The target is a BrnT family toxin from Betaproteobacteria.

Target sequence: MRPKHCLIDKGSSMAYIADMEFEWDETKNEACLRERGFDFAYVLKAFVDPDRLVRKDHRWDYGEDRFQLMGVVEERVFVVIYTVRKRAVRIISARKANSREVTQYENNASES

Starting minibinder: QPKYRRSGKDRVTFEDFVWMAIGDMGASLKTLESFLRWALEVEGLSPEAQEEALRELRRLYPRVKEEVRNQ

This is the structural model for those sequences.
């Protein structure tokens, strides 16, 4: 962690961004690293892709909504499944995009 | 190798995320605002709370960018 600059300021309402975080199940994270060669912290970079595609994951039928993000990390498209909770983005799973998904991603980027 | 992997820890703060986004990827303020706005809207924050959080990001961004340049 680089600077000691903290977003928390007792005289302001900056607490929102200071309390936000990305989180995950560490057992799933370790399995992803072991089985796929990357961990969830690595794929956080996909969230900064300006051409990322985000949609609701309709395969999920339990209470909270899940979202699918397709985004590029180091010139490779990843698919990240996540949910949004109070002050958190929770990573559920991550993998490399298949060829059909890469094509879908590329078609969307070319239309911009 | 991923820079933000933490032994025994299952989270990354948004501040650390912003550092990675700017320092490692050169992310623009516009890109970070777009992501933050989406996340806050999905969470269901009021428009006033969303604007406050975006204001916080706008104050953070130049400080982090300057720090990255001074390395």
């Amino acid at each position: 962690m680089r600077p000691k600059h903290c977003l928390i300021d007792k005289g302001s309402s900056m607490a929102y961004i200071a309390d936000m975080e990305f989180e995950w199940d560490e057992t799933k994270n370790e399995a992803c690293l072991r089985e796929r060669g990357f961990d969830f912290a690595y794929v956080l970079k996909a969230f900064v892709d300006p051409d990322r595609l985000v949609r609701k994951d309709h395969r999920w039928d339990y209470g909270e909504d899940r979202f699918q993000l397709m985004g590029v990390v180091e010139e490779r498209v990843f698919v990240v499944i996540y949910t949004v909770r109070k002050r958190a983005v929770r990573i559920i799973s991550a993998r490399k995009a298949n060829s059909r998904e890469v094509t879908q991603y590329e078609n969307n980027a070319s239309e911009s | 190798q991923p820079k933000y992997r933490r032994s025994g820890k299952d989270r990354v703060t948004f501040e650390d995320f912003v550092w990675m986004a700017i320092g490692d990827m050169g992310a623009s303020l516009k890109t970070l605002e777009s992501f933050l706005r989406w996340a806050l809207e999905v969470e269901g924050l009021s428009p006033e709370a969303q604007e406050e959080a975006l204001r916080e990001l706008r104050r953070l961004y130049p400080r982090v960018k300057e720090e990255v340049r001074n390395q």

All structures and binding effects described here are computed predictions, not measurements.

The first mutant, R5N with L45N, ranks lower than the starting binder, which remains the reference. Both positions lie in binder loops: R5 grazes target L33 and D39, and L45 rests against target Y16. Neither asparagine keeps a steady contact, the pose shifts, and binder L36 leaves target M20.

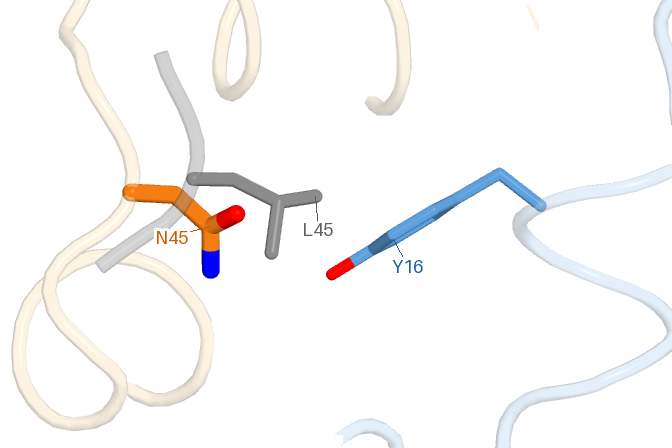
L45N near target Y16, with the old side chain in gray, the new one in orange and the target in blue. In every panel, a dashed line is a polar contact in that particular model; the text counts only contacts that most of the models share.

With R11N and M20Y, predicted affinity decreases. On the binder's strand, N11 still touches target E21 and E23 but lacks the charge for arginine's salt bridge to E21. In helix 1, tyrosine gives up methionine's contacts with target L44 and K45. Either loss could be responsible.

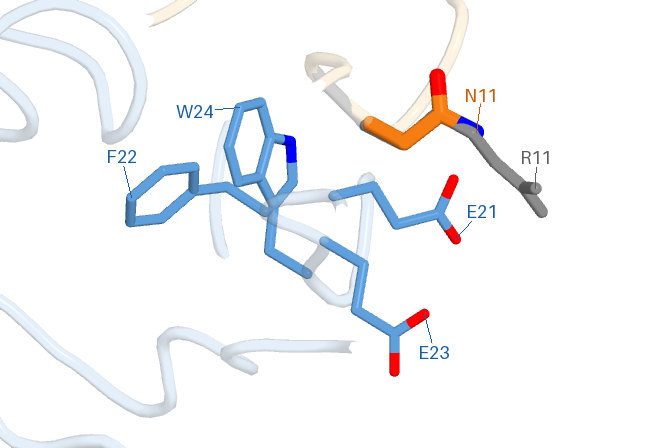
R11N beside target E21, F22, E23 and W24.

Pairing R11Y with A49W leaves the ranking about the same, and the reference stands. Binder Y11 lies against target E21 and E23 without the salt bridge, while position 49 in helix 3 stays off the target. The bridge may be dispensable, or offset by a new one between binder D24 and target K45.

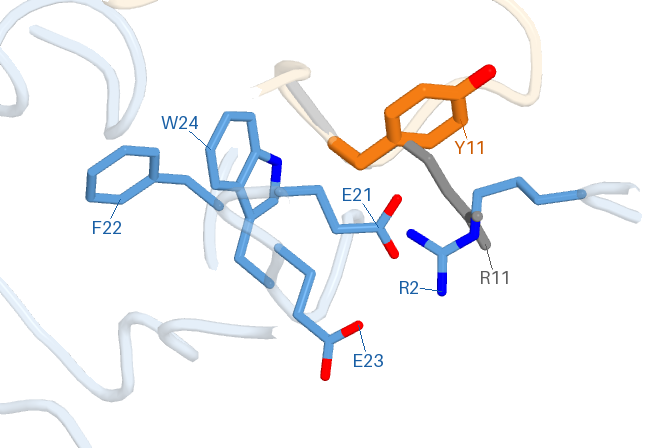
R11Y with target R2 and E21 through W24.

The helix 2 mutant S34W/L36I underperforms in silico. Tryptophan leans on target R52 but loses serine's hydrogen bond to it, and binder residue 36 moves from target M20 to I17. The pose shifts, separating binder F17, M20 and W38 from target F47, L44 and V54, respectively, so the cost may be spread across the interface.

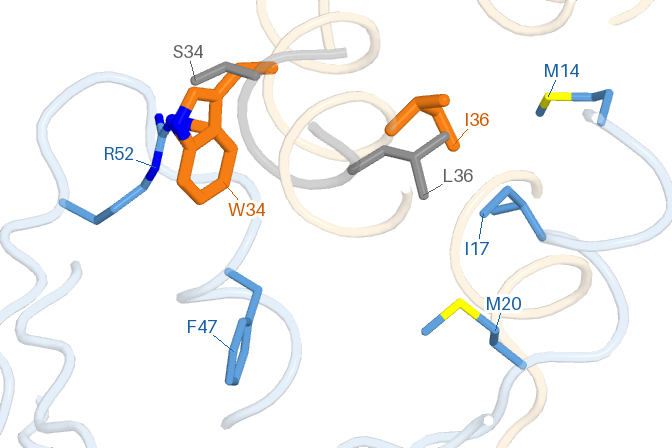
S34W and L36I with target M14, I17, M20, F47 and R52.

Combining P2M, V12K and V42Q is expected to give a far weaker binder. No reliable complex emerges to explain why. In the reference, binder P2 has no steady partner, V12 sits against target W24 and L44, and V42 meets target F67 and V84. Charged or polar side chains plausibly suit those hydrophobic patches poorly.

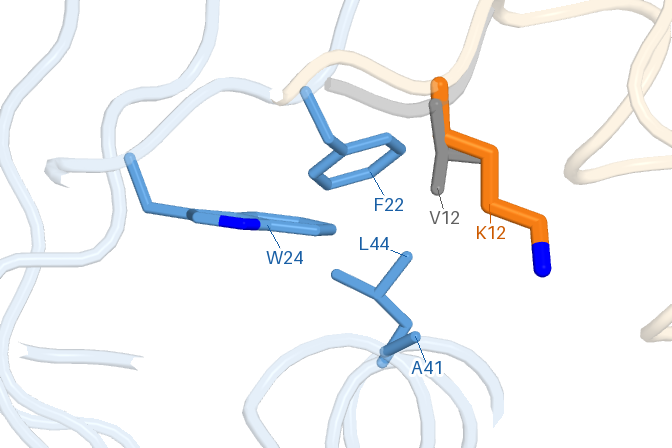
V12K with target F22, W24, A41 and L44.

Predicted affinity is lower for R5F with D24Y. Binder F5 reaches target A41, and Y24 in helix 1 settles against target K45, which the aspartate only brushed. These apparent gains do not explain the result.

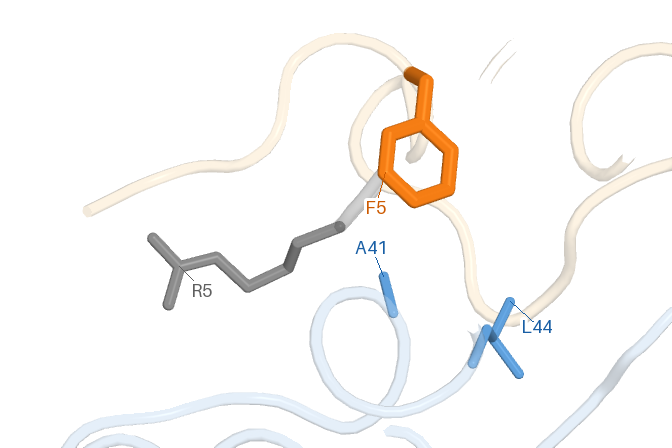
R5F near target A41 and L44, with the old binder laid onto the new pose.

The mutant L32F/E43A/L45Y outperforms the reference in silico and replaces it. Binder Y45 keeps the loop's contact with target Y16 and adds a hydrogen bond to its backbone. In helix 2, A43 meets target M20 in place of K86 and R87, and residue 32 loses a faint contact with target V48. The pose shifts, bringing binder F14 against target E21 and F22. No single substitution can be credited.

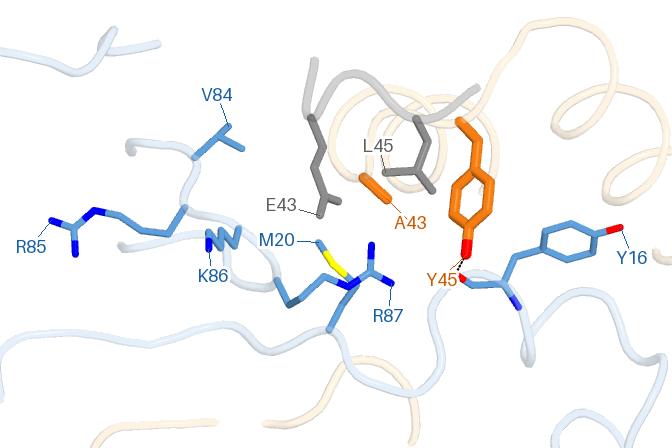
E43A and L45Y among target Y16, M20 and V84 through R87.

E52V and V64A leave predicted affinity essentially unchanged and are not kept. Both are in helix 3, where residue 52 still skims target Y16 and residue 64 still touches target L7, consistent with little change at the interface.

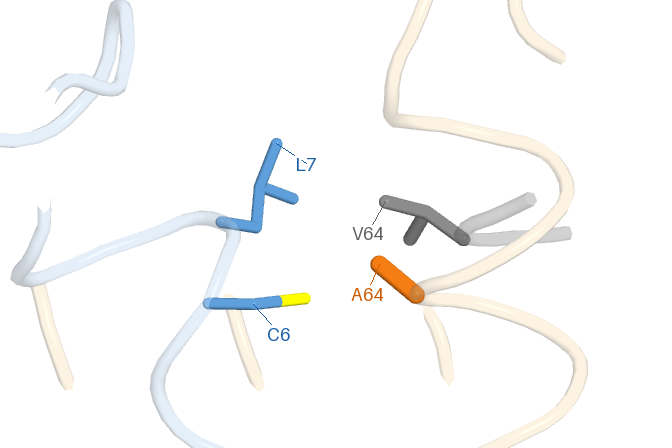
V64A beside target C6 and L7.

With D10N and E56Q, predicted affinity increases, and both are carried forward. Binder N10 retains its backbone pairing with target W24, adds another hydrogen bond to that backbone and touches target E26. Binder Q56 bonds to the backbone of target S13 and I17 instead of S12, and the pose shifts. Amides can donate hydrogen bonds where carboxylates cannot, which may suit these exposed stretches of backbone.

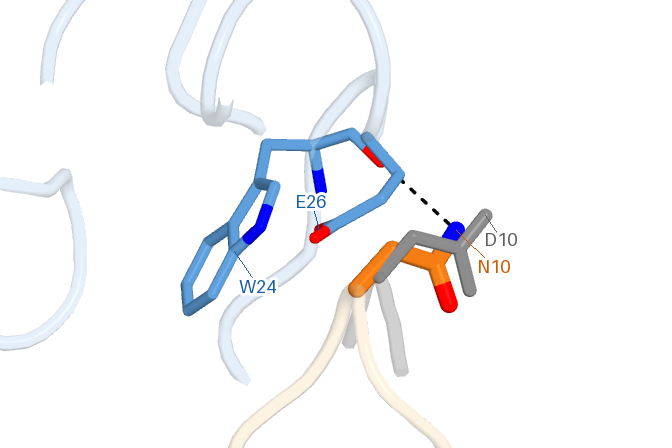
D10N with target W24 and E26.

W38H with P62A ranks higher and becomes the reference. Binder W38 spreads over target V54, F67, Y82 and V84, whereas the smaller histidine keeps F67 and hydrogen-bonds to Y82. Binder F35 also gains target V89. Position 62 has no steady contact in either form, making histidine the likelier cause, though it is not tested alone.

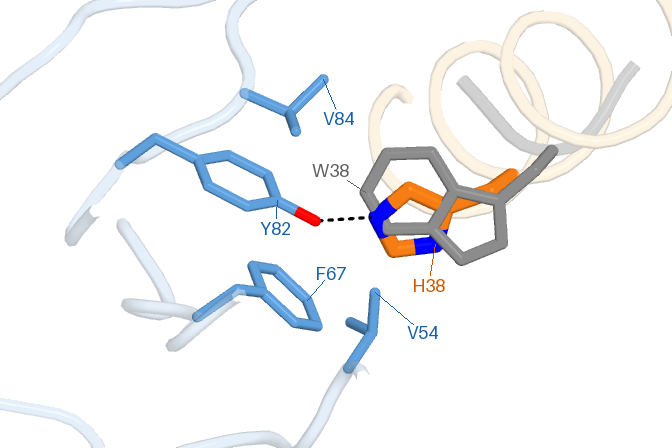
W38H among target V54, F67, Y82 and V84.

Predicted affinity decreases sharply with V12L, F35Q and L57V. Binder F35 sits among target F22, F47 and V89; glutamine keeps only F47 of these, while hydrogen-bonding to target R52 and Y82. Binder L12 loses target W24, and V57 moves closer to target I17. The polar bonds probably fail to repay the lost hydrophobic burial.

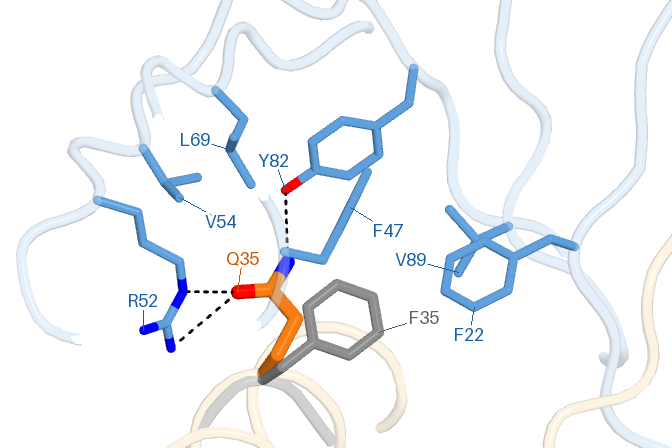
F35Q with target F22, F47, R52, Y82, V89 and their neighbors.

The mutant M20Y/S34N/S46I is expected to be a weaker binder. Its Y20 retains target K45 but not L44, and its N34 no longer hydrogen-bonds to target R52. Binder loop position 46 stays clear of the target. Both losses echo earlier mutants at positions 20 and 34, though neither is isolated.

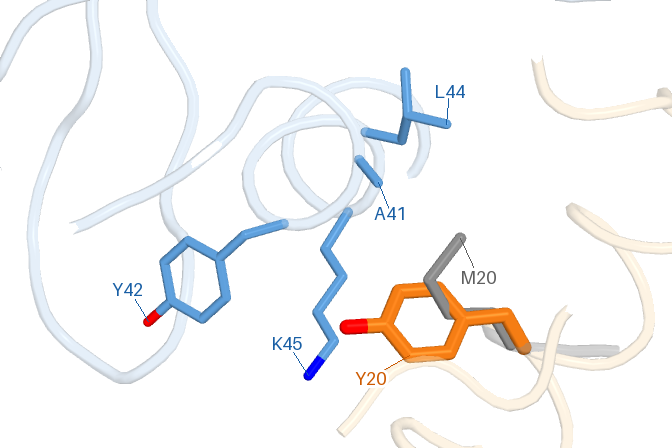
M20Y beside target A41, Y42, L44 and K45.

F17L with S34Y ranks far lower. In helix 1, leucine still reaches target F22, L44 and V48 and adds K45, but the aromatic contact with F47 is gone. Binder Y34 touches target R52 without a hydrogen bond. Binder N10 also loses its backbone pairing with target W24, suggesting a disturbance that extends toward the strand.

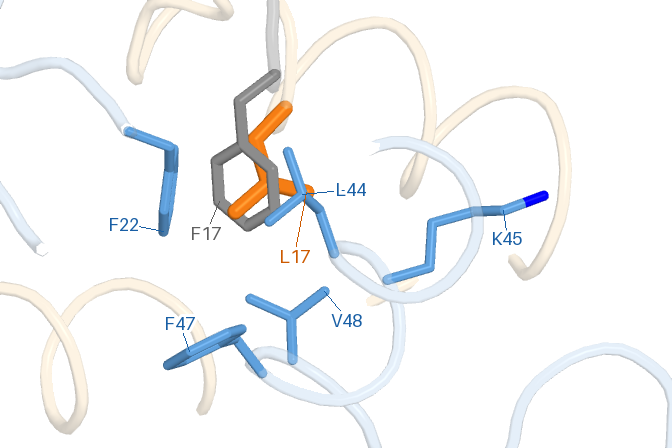
F17L among target F22, L44, K45, F47 and V48.

Together, V12M and T31W underperform in silico. Binder M12 preserves the backbone pairing with target F22 and the contact with L44, but not with W24. In helix 2, W31 lies on target P50 instead of V48. Binder A27 and F32 also lose V48, as though the bulky ring props this edge open.

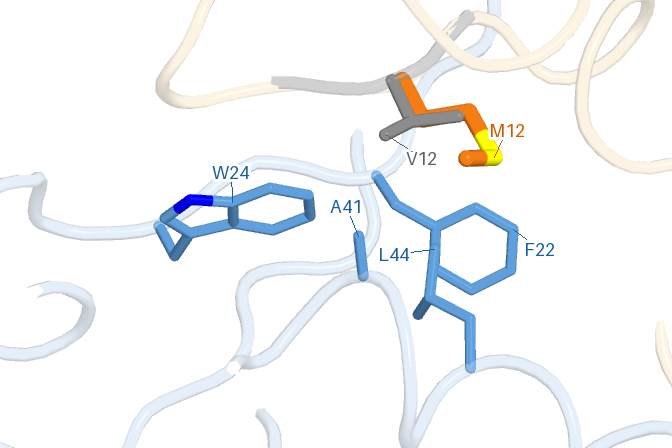
V12M with target F22, W24, A41 and L44.

When V12M comes with T31V, predicted affinity is higher, and this mutant becomes the reference. Binder V31, similar in size to threonine but nonpolar, touches both target V48 and P50. Binder M12 now spans target W24, A41 and L44. Only position 31 differs from the previous mutant, so valine is favored over tryptophan there, while methionine's own contribution remains unresolved.

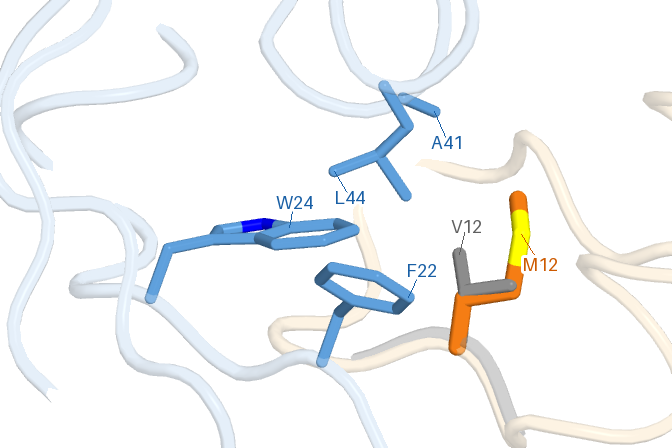
V12M in the T31V mutant, with target F22, W24, A41 and L44.

G8R, F17G and Q56I together rank far lower. Glycine removes the binder ring that lay among target F22, L44, F47 and V48. Isoleucine cannot replace glutamine's hydrogen bonds, which in the reference go to the backbone of target A15 and I17. Binder residue 8 loses only a glancing contact with target E26, so the other two substitutions probably matter more.

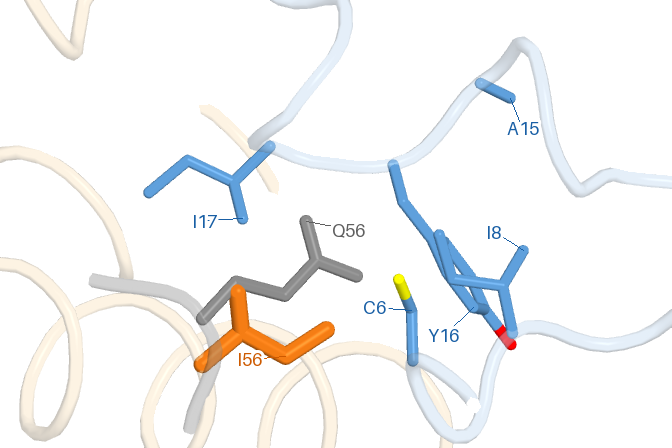
Q56I near target C6, I8, A15, Y16 and I17.

For L36M with L60E, predicted affinity is lower. Binder M36 keeps target I17 but loses target M20, as does binder L40. In helix 3, the charged E60 abandons leucine's contact with target I17. Thinner hydrophobic cover over this target segment is a plausible cause.

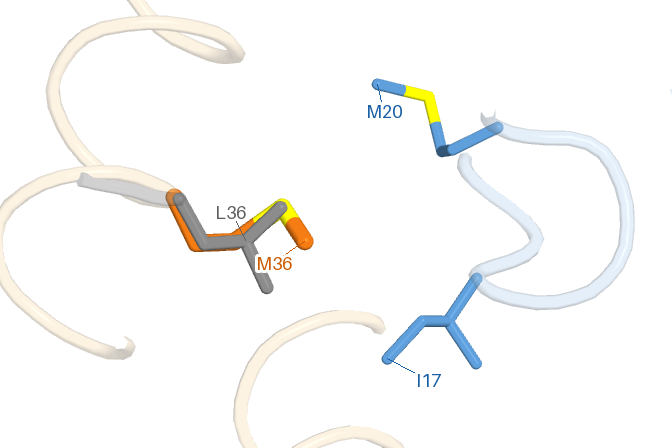
L36M with target I17 and M20.

The mutant D24Y/L36Y/V42T underperforms in silico. Binder Y24 touches target K45 but forfeits the salt bridge. Binder Y36 keeps target I17 and M20 and bonds to the backbone of A18, while T42 brings a hydroxyl to the nonpolar target F67 and V84. Binder M12 also loses target W24 and A41. The added hydrogen bond apparently does not offset these changes.

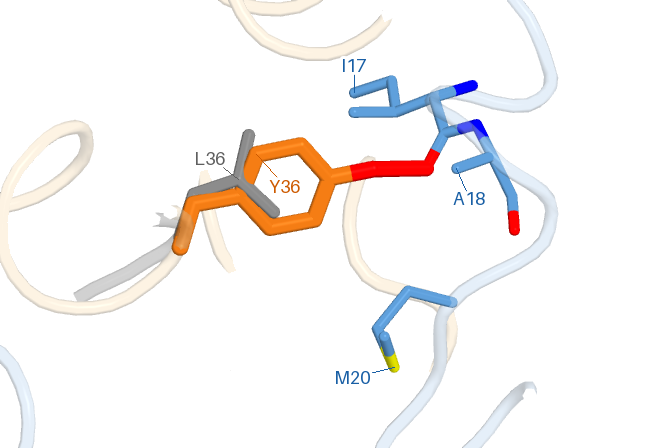
L36Y beside target I17, A18 and M20.

The best design overall is the reference established by V12M/T31V, which also carries D10N, L32F, W38H, E43A, L45Y, E56Q and P62A. Its predicted affinity is far higher than that of the starting binder, and its interface is modelled with confidence.

Final sequence: QPKYRRSGKNRMTFEDFVWMAIGDMGASLKVFESFLRHALEVAGYSPEAQEEALRQLRRLYARVKEEVRNQ

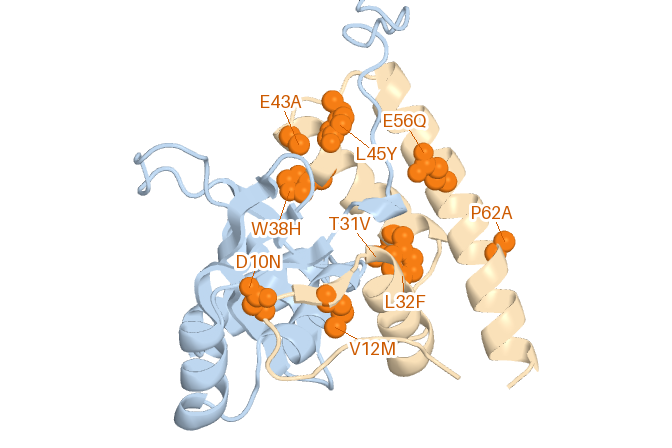
The final complex, with the target in pale blue, the binder in pale orange and side chains that differ from the start as orange spheres.

Against this target, the predictions favor backbone pairing beside a broad hydrophobic face, though grouped substitutions make each position's role an inference. Binder residues 10, 12 and 14 pair with the backbone of target W24, F22 and M20. Binder F17 and F35 supply aromatic rings around target F22 and F47. Moderate nonpolar side chains fill out the face: binder M12 or V12 against target W24 and L44, V31 against V48 and P50, V42 against F67 and V84, and L36 and L60 against I17.

Around that face, the favored polar residues have specific partners: binder D24 with target K45, S34 with R52, H38 with Y82, and N10, Y45 and Q56 with the target's backbone. The predictions disfavor mutants that remove the rings at binder positions 17 or 35, put charged or polar groups at 12, 42 or 60, or place bulky aromatics at 20, 24, 31 or 34.